Design review of an antibody Fv against a DUF7660 protein

The site on this bacterial DUF7660 domain-containing protein posed a mixed chemical problem: a binder had to cover aliphatic side chains and tyrosines on a mostly helical surface while accommodating the charged groups among them. All structures and effects described here came from computation, and none was measured experimentally.

Target sequence: MDLHEQLAEVMDATTFLAFVHALAADKRANNAWENTNVEAFLDAAIAWAEVSEFGIRQGLSPSNPWAQFATFLYCGKIYE

Starting Fv: VH: QVQLVESGGGVVQPGRSLRLSCAASGFSLLNTDTHWVRQAPGKGLEWVAIIFLLGGSTYYADSVKGRFTISRDNSKNTLHLQMNSLRAEDTAIYYCARIKIHPSPSSSSRYLDVWGQGTTVTVSS VL: QSVLTQPPSVSEAPRQRVTISCSGSSSNSNIKSLNWYQQFPGKAPKLLIYYHDKRASGVSDRFSGSKSGTSASLAISGLQSEDEAYYYCAAFDISRGRVVFGGGTKLTVL

Here is the predicted structure of the unmutated complex.
């Protein structure tokens, strides 16, 4: 299951941690990250949160903050 | 290497529909925000629509809301603009463009770093 | 409403300096993220300046951006006939998720 597909299954602390384990493993194995240092990663995650109302504008529910947090981290990888 | 190429422009009568495409290469549309921007003959640049990364939430200029639909085909890495109920004032060159983010301590900023060459839409009787 | 106002045209002699202004309304806090685009007739726009004063890759240092309060300026020194083009300022309105363009300024080198 790729990261994008696994992201859609995040609903609690257990599935969140499983996603973050997968994200960390992806960094170790994959050179295709857009944001390769901590500053760039955090800046990208922040930029996504700012423009999306922490995902609300993109259909995320405030009743599932775990999905919001996981998407925040995923955008740290991909958003440029 | 990073490139956007628009296609699908043409001459159509008012009330008809047209579908524009923008093929992206050198980067993934899934990971970026992309825009349509248009320019009527002899006029300035007018923003038309945006599709955001991932889930693809969309926003439109008031002048096209309800008539135009922006979409993305991730498997083909292609952006589309479906234009329905076309009017004479929709006559323009249509560009697709990619957003890039510049980080800032107070707030990130955004700019259009890559533009296609444009495709022309003419709506006339 | 976010509005970016530019003069419709400016002109100046070769080798001189010209400044193109861009001003927002008093409620337009997006001015600090202002960008400038150059467009030659029949061509797509090209990024010149982002984040009010940073030059895009490959842009001559004859082009410079600056900001003061709710106003921004693009300055072009050592004017050449090749600088004749339209120049647009633009900002991203985060709260509405959209780009706002100025009306554009036609530069003529006399």
């Amino acid at each position: 299951m790729d990261l994008h597909e696994q992201l859609a299954e995040v609903m609690d602390a257990t599935t969140f941690l499983a996603f973050v384990h997968a994200l960390a493993a992806d960094k170790r194995a994959n050179n295709a990250w857009e944001n390769t240092n901590v500053e760039a990663f955090l800046d990208a995650a922040i930029a996504w949160a700012e423009v999306s109302e922490f995902g609300i504008r993109q259909g995320l529910s405030p009743s599932n903050p775990w999905a919001q947090f996981a998407t925040f981290l995923y955008c740290g990888k991909i958003y440029e | 290497q990073v490139q956007l190429v628009e296609s699908g422009g043409g001459v159509v009568q008012p009330g008809r529909s047209l579908r524009l495409s923008c093929a992206a290469s050198g980067f993934s549309l899934l990971n970026t925000d992309t825009h349509w921007v248009r320019q009527a003959p002899g006029k300035g640049l007018e923003w038309v629509a945006i599709i955001f990364l991932l889930g693809g939430s969309t926003y439109y200029a008031d002048s096209v809301k309800g008539r135009f639909t922006i979409s993305r085909d991730n498997s083909k890495n292609t952006l589309h603009l479906q234009m329905n109920s076309l009017r004479a004032e929709d006559t323009a060159i249509y560009y697709c463009a990619r957003i890039k983010i510049h980080p800032s301590p107070s707030s990130s900023s955004r700019y259009l770093d890559v533009w296609g060459q444009g495709t022309t839409v003419t709506v006339s009787s | 409403q976010s509005v970016l106002t530019q003069p419709p045209s400016v002109s100046e002699a070769p080798r001189q300096r010209v400044t193109i202004s861009c001003s927002g309304s008093s409620s337009n806090s997006n001015i600090k993220s202002l960008n400038w685009y150059q467009q030659f007739p029949g061509k797509a726009p090209k990024l010149l300046i982002y984040y009010h004063d940073k030059r895009a890759s490959g842009v001559s240092d004859r082009f410079s951006g600056s900001k003061s309060g709710t106003s921004a300026s693009l300055a072009i020194s050592g004017l050449q006939s090749e600088d004749e083009a339209y120049y647009y300022c633009a900002a991203f309105d985060i709260s509405r998720g959209r780009v706002v363009f100025g009306g554009g300024t036609k530069l003529t080198v006399l």

Binder residues are marked HC (heavy chain) or LC (light chain), and unmarked residues belong to the target. Numbering is sequential along each chain.

In the starting model, CDR-H3 lay across D43, A47, Y79 and E80, with a salt bridge from HC K100 to E80. CDR-H1 and CDR-H2 met the target around I78, and CDR-L3 reached V51 and R57.

1. HC N31→H + HC R110→T increased predicted affinity and became the running best. In CDR-H1, histidine kept the asparagine's contact with I78 and also lay against Y74, hydrogen bonding to it. In CDR-H3, threonine stayed against V51 but gave up the arginine's hydrogen bonds to Y79 and the A47 backbone. Engaging Y74 may have outweighed those losses, although neither mutation was tested alone.

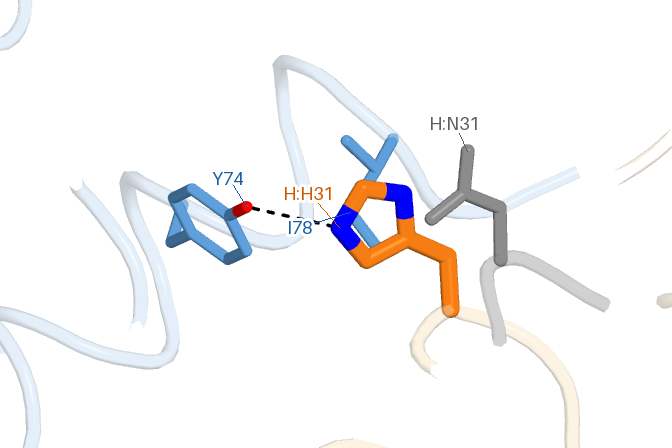
HC N31→H is shown near Y74 and I78, with the old side chain gray, the new one orange and target residues blue. Here and below, any dashes link polar atoms that lie close in one sampled model; the discussion ignores those that don't recur across predictions.

2. With HC L30→I + HC I101→F, predicted affinity increased, and both mutations were carried forward. HC position 30 touched H4 before and after. The CDR-H3 phenylalanine retained the contacts with A47, Y79 and E80, including a backbone hydrogen bond to E80, and extended to D43 and A44. Elsewhere, HC R98 gained a salt bridge to E80, while HC D33 lost its hydrogen bond to Y79. Broader coverage by the ring plausibly contributed to the pair's gain.

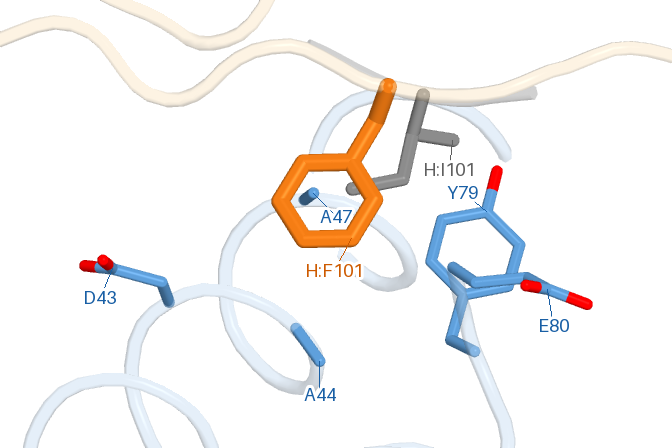
HC I101→F is shown with D43, A44, A47, Y79 and E80.

3. HC S108→T + LC G97→R decreased predicted affinity. The CDR-H3 threonine preserved the serine's hydrogen bonds to E50 and its contact with A47. In CDR-L3, arginine put a positive charge against R57, which glycine had only grazed. Repulsion was a likely cause, though the threonine may have shared the cost.

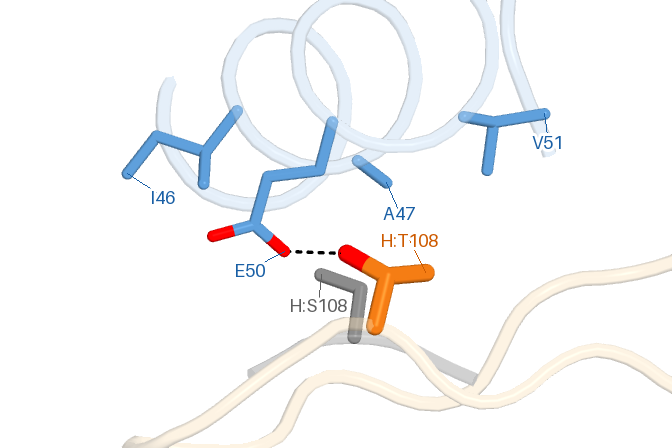
HC S108→T is shown with I46, A47, E50 and V51.

4. After HC H31→M + HC D33→W, predicted affinity decreased sharply. The variant could not be placed reliably on the target, so its contacts were unknown. Methionine could not be expected to reproduce the histidine's hydrogen bond to Y74, and tryptophan may have been too bulky where aspartate had only brushed V51 and Y79.

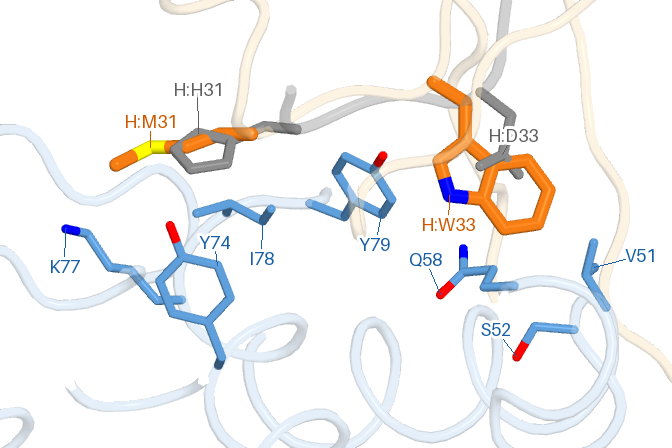
HC H31→M + HC D33→W is shown with target residues including V51, Y74, I78 and Y79.

5. LC G97→S produced a large increase in predicted affinity and joined the running best. Serine hydrogen bonded to R57, which glycine had scarcely reached, and LC I94 took over from LC F92 against V51. Together with trial 3, this suggested that R57 favored a small, neutral hydrogen-bond partner over another positive charge.

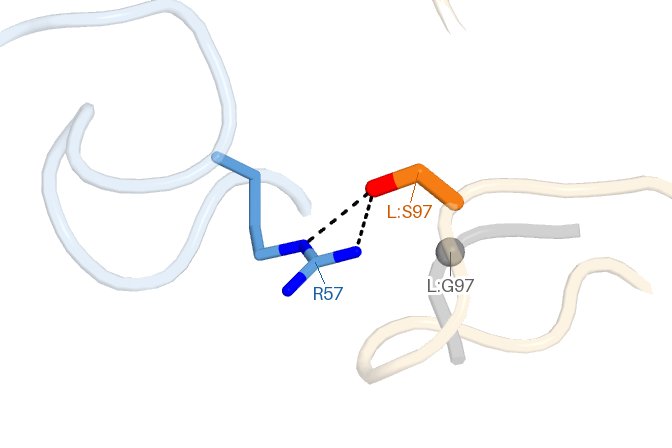
LC G97→S is shown beside R57.

6. HC H31→R + HC F52→Q greatly decreased predicted affinity. In the running best, the histidine had engaged Y74 and I78, and the CDR-H2 phenylalanine had rested against R57 and Q58. Replacing both rings with flexible polar chains may have spoiled that fit, but no dependable model of the complex emerged to confirm it.

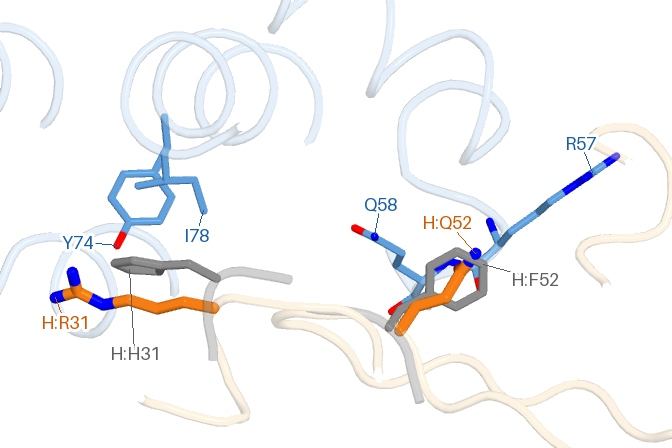
HC H31→R + HC F52→Q is shown with R57, Q58, Y74 and I78.

7. With HC S109→R, predicted affinity decreased steeply. This CDR-H3 position was marginal to the interface in both forms, with serine skimming V51 and arginine skimming E50. Neighboring HC S108, however, lost its side-chain hydrogen bond to E50. The larger residue may have disturbed the loop, although the contacts hardly explained so large an effect.

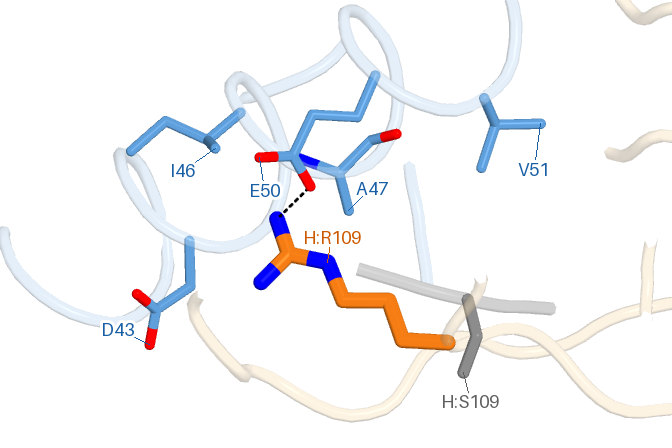
HC S109→R is shown with D43, I46, A47, E50 and V51.

8. HC Y59→S + HC K100→L led to a large decrease in predicted affinity. The CDR-H2 tyrosine had lain against R57 and hydrogen bonded to its backbone, whereas serine made no lasting contact. HC F52 also lost touch with R57. Leucine still met E80, but without the lysine's complementary charge. Either the shorter reach or the lost charge could have mattered.

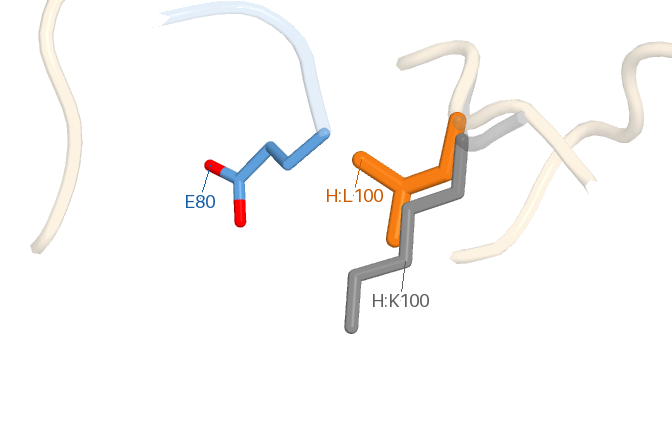
HC K100→L is shown beside E80.

9. For HC H31→V + HC L53→M, predicted affinity decreased greatly. Valine stayed against Y74 and I78 but could not hydrogen bond to the tyrosine. The CDR-H2 methionine kept the leucine's contact with Y79 and added I78, while the salt bridge from HC R98 to E80 disappeared. The added nonpolar contact apparently did not repay the lost polar interactions.

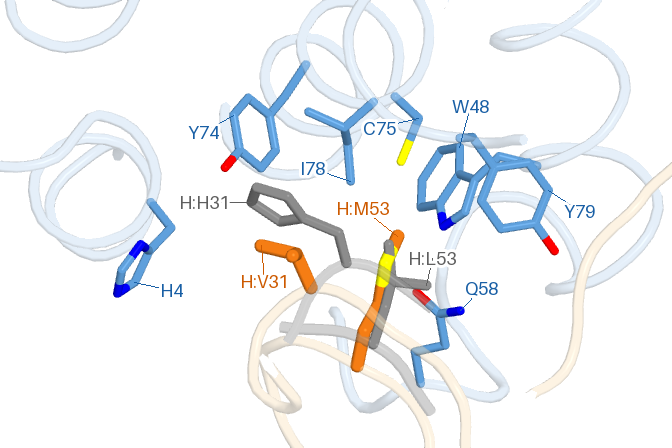
HC H31→V + HC L53→M is shown with target residues including Y74, I78 and Y79.

10. HC K100→H + HC T110→A sharply decreased predicted affinity. Histidine remained against E80 and gained a hydrogen bond to its backbone, but alanine lost the threonine's contact with V51. Histidine is mostly uncharged at neutral pH, so this result and trial 8 both fitted a preference for positive charge near E80. Neither trial isolated that effect.

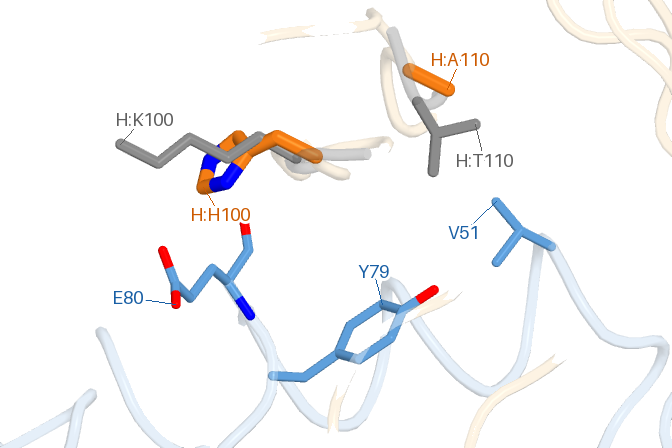
HC K100→H + HC T110→A is shown with V51, Y79 and E80.

11. The single mutation HC L54→Q caused a large decrease in predicted affinity. The CDR-H2 leucine had rested against Y74, and the glutamine variant had no trustworthy placement on the target. A reasonable inference was that this spot needed a nonpolar side chain, since burying an amide without hydrogen-bond partners is costly.

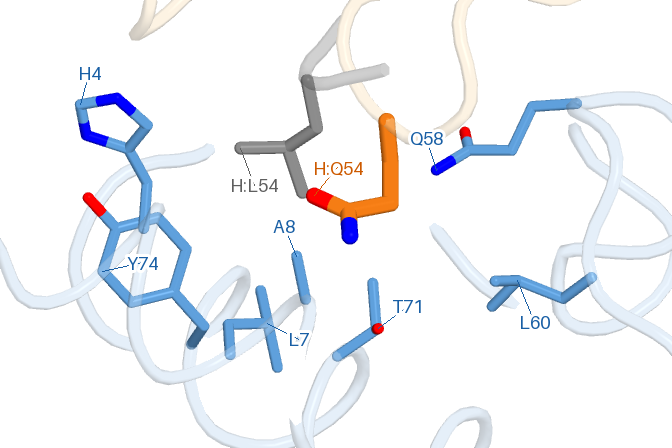
HC L54→Q is laid onto the earlier design's pose, near H4, L7, T71 and Y74.

12. When HC F101→W + HC S108→W was tried, predicted affinity decreased steeply. HC W101 kept the phenylalanine's contacts and added a hydrogen bond to the Y79 backbone. HC W108 still hydrogen bonded to E50 and reached V51, but lost the serine's backbone hydrogen bond and its contact with A47. HC T110 and LC I94 both left V51, suggesting that the added bulk displaced neighbors.

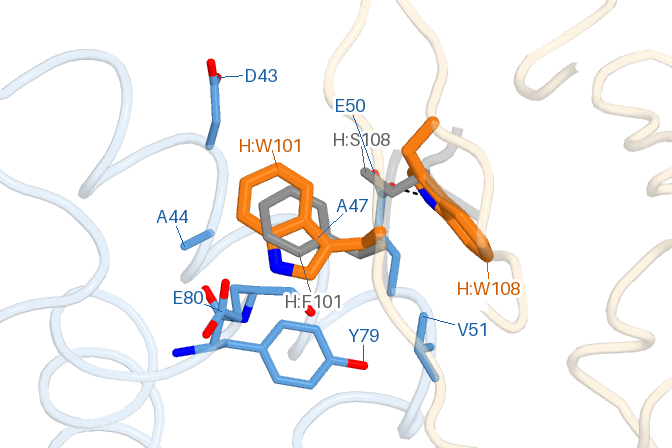
HC F101→W + HC S108→W is shown with target residues including A47, E50, V51 and Y79.

13. HC F52→L + HC F101→E decreased predicted affinity by a wide margin. Leucine maintained the contacts with R57 and Q58. Glutamate touched V51 and hydrogen bonded to Y79, but abandoned D43, A44, A47 and E80. A carboxylate was probably ill suited to small nonpolar residues flanked by acids, though its effect was not separated from the leucine's.

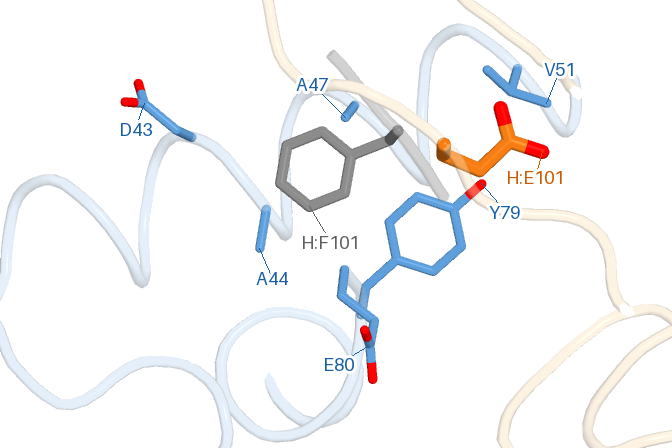
HC F101→E is shown with D43, A44, A47, V51, Y79 and E80.

14. Following HC I99→M + LC S95→G, predicted affinity decreased. The CDR-H3 methionine lost the isoleucine's contact with Y79 and only grazed V51. Glycine kept the backbone hydrogen bond to R57, which required no side chain. The cost may have come from poorer packing at Y79, a more flexible CDR-L3, or both.

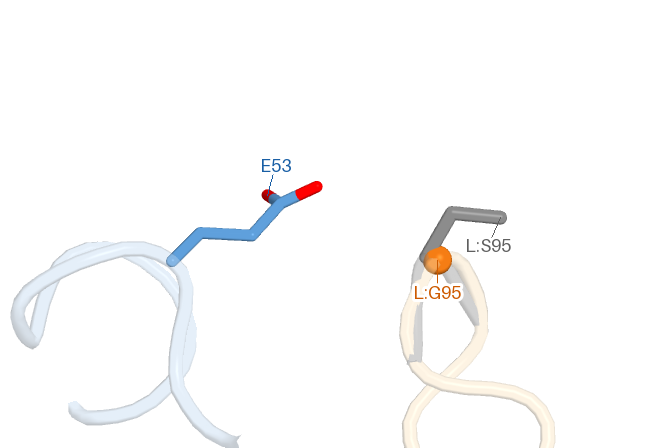
LC S95→G is shown near E53.

15. HC F52→M + HC Y59→W left predicted affinity essentially unchanged, and the running best was retained. Methionine covered R57 and Q58 as phenylalanine had. Tryptophan, like tyrosine, lay against R57 and hydrogen bonded to its backbone. The pair seemed to preserve the bulk and hydrogen bonding that this patch favored.

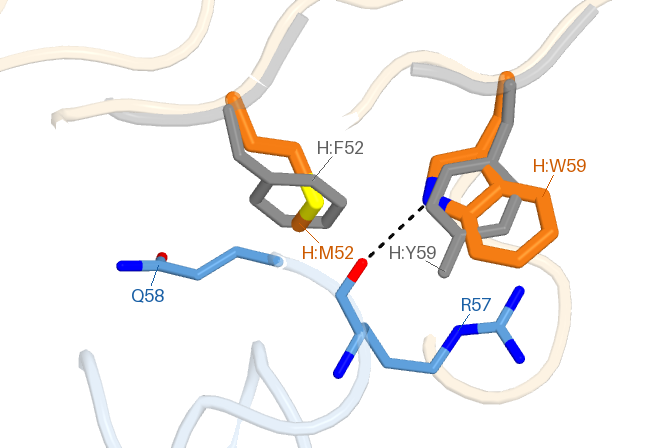
HC F52→M + HC Y59→W is shown with R57 and Q58.

The best design overall was the one reached in trial 5, carrying HC L30→I + HC N31→H + HC I101→F + HC R110→T + LC G97→S. Its interface was modelled with confidence, and its predicted affinity was far above that of the starting Fv.

Final Fv: VH: QVQLVESGGGVVQPGRSLRLSCAASGFSLIHTDTHWVRQAPGKGLEWVAIIFLLGGSTYYADSVKGRFTISRDNSKNTLHLQMNSLRAEDTAIYYCARIKFHPSPSSSSTYLDVWGQGTTVTVSS VL: QSVLTQPPSVSEAPRQRVTISCSGSSSNSNIKSLNWYQQFPGKAPKLLIYYHDKRASGVSDRFSGSKSGTSASLAISGLQSEDEAYYYCAAFDISRSRVVFGGGTKLTVL

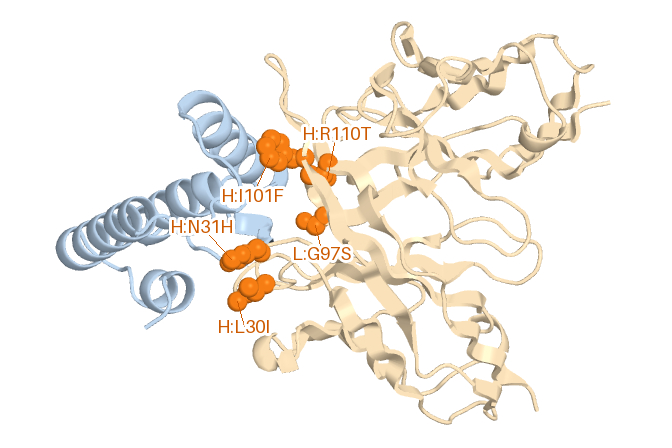
The final complex is shown with the target pale blue, the binder pale orange and the side chains that differ from the start as orange spheres.

The predictions favored a binder that combined nonpolar coverage with well-placed hydrogen bonds. Around Y74 and I78, that meant a hydrogen-bonding ring at HC H31 and a nonpolar side chain at HC L54. Across A44, A47 and Y79, it meant the aromatic HC F101, supported by HC L53 and HC I99 on Y79, with the positive HC R98 and HC K100 beside E80. The compact HC S108 and HC T110 served E50 and V51, respectively. At R57, the models preferred the small, neutral LC S97, a sizeable hydrophobic residue at HC position 52 and a hydrogen-bonding aromatic at HC position 59.

The predictions disfavored like charges next to R57 or the acidic patch, a polar replacement for HC L54, and bulky residues at HC positions 108 and 109. Only the preferences at LC position 97 and HC positions 54 and 109 rested on single mutations; the rest were inferred from paired changes and modelled contacts.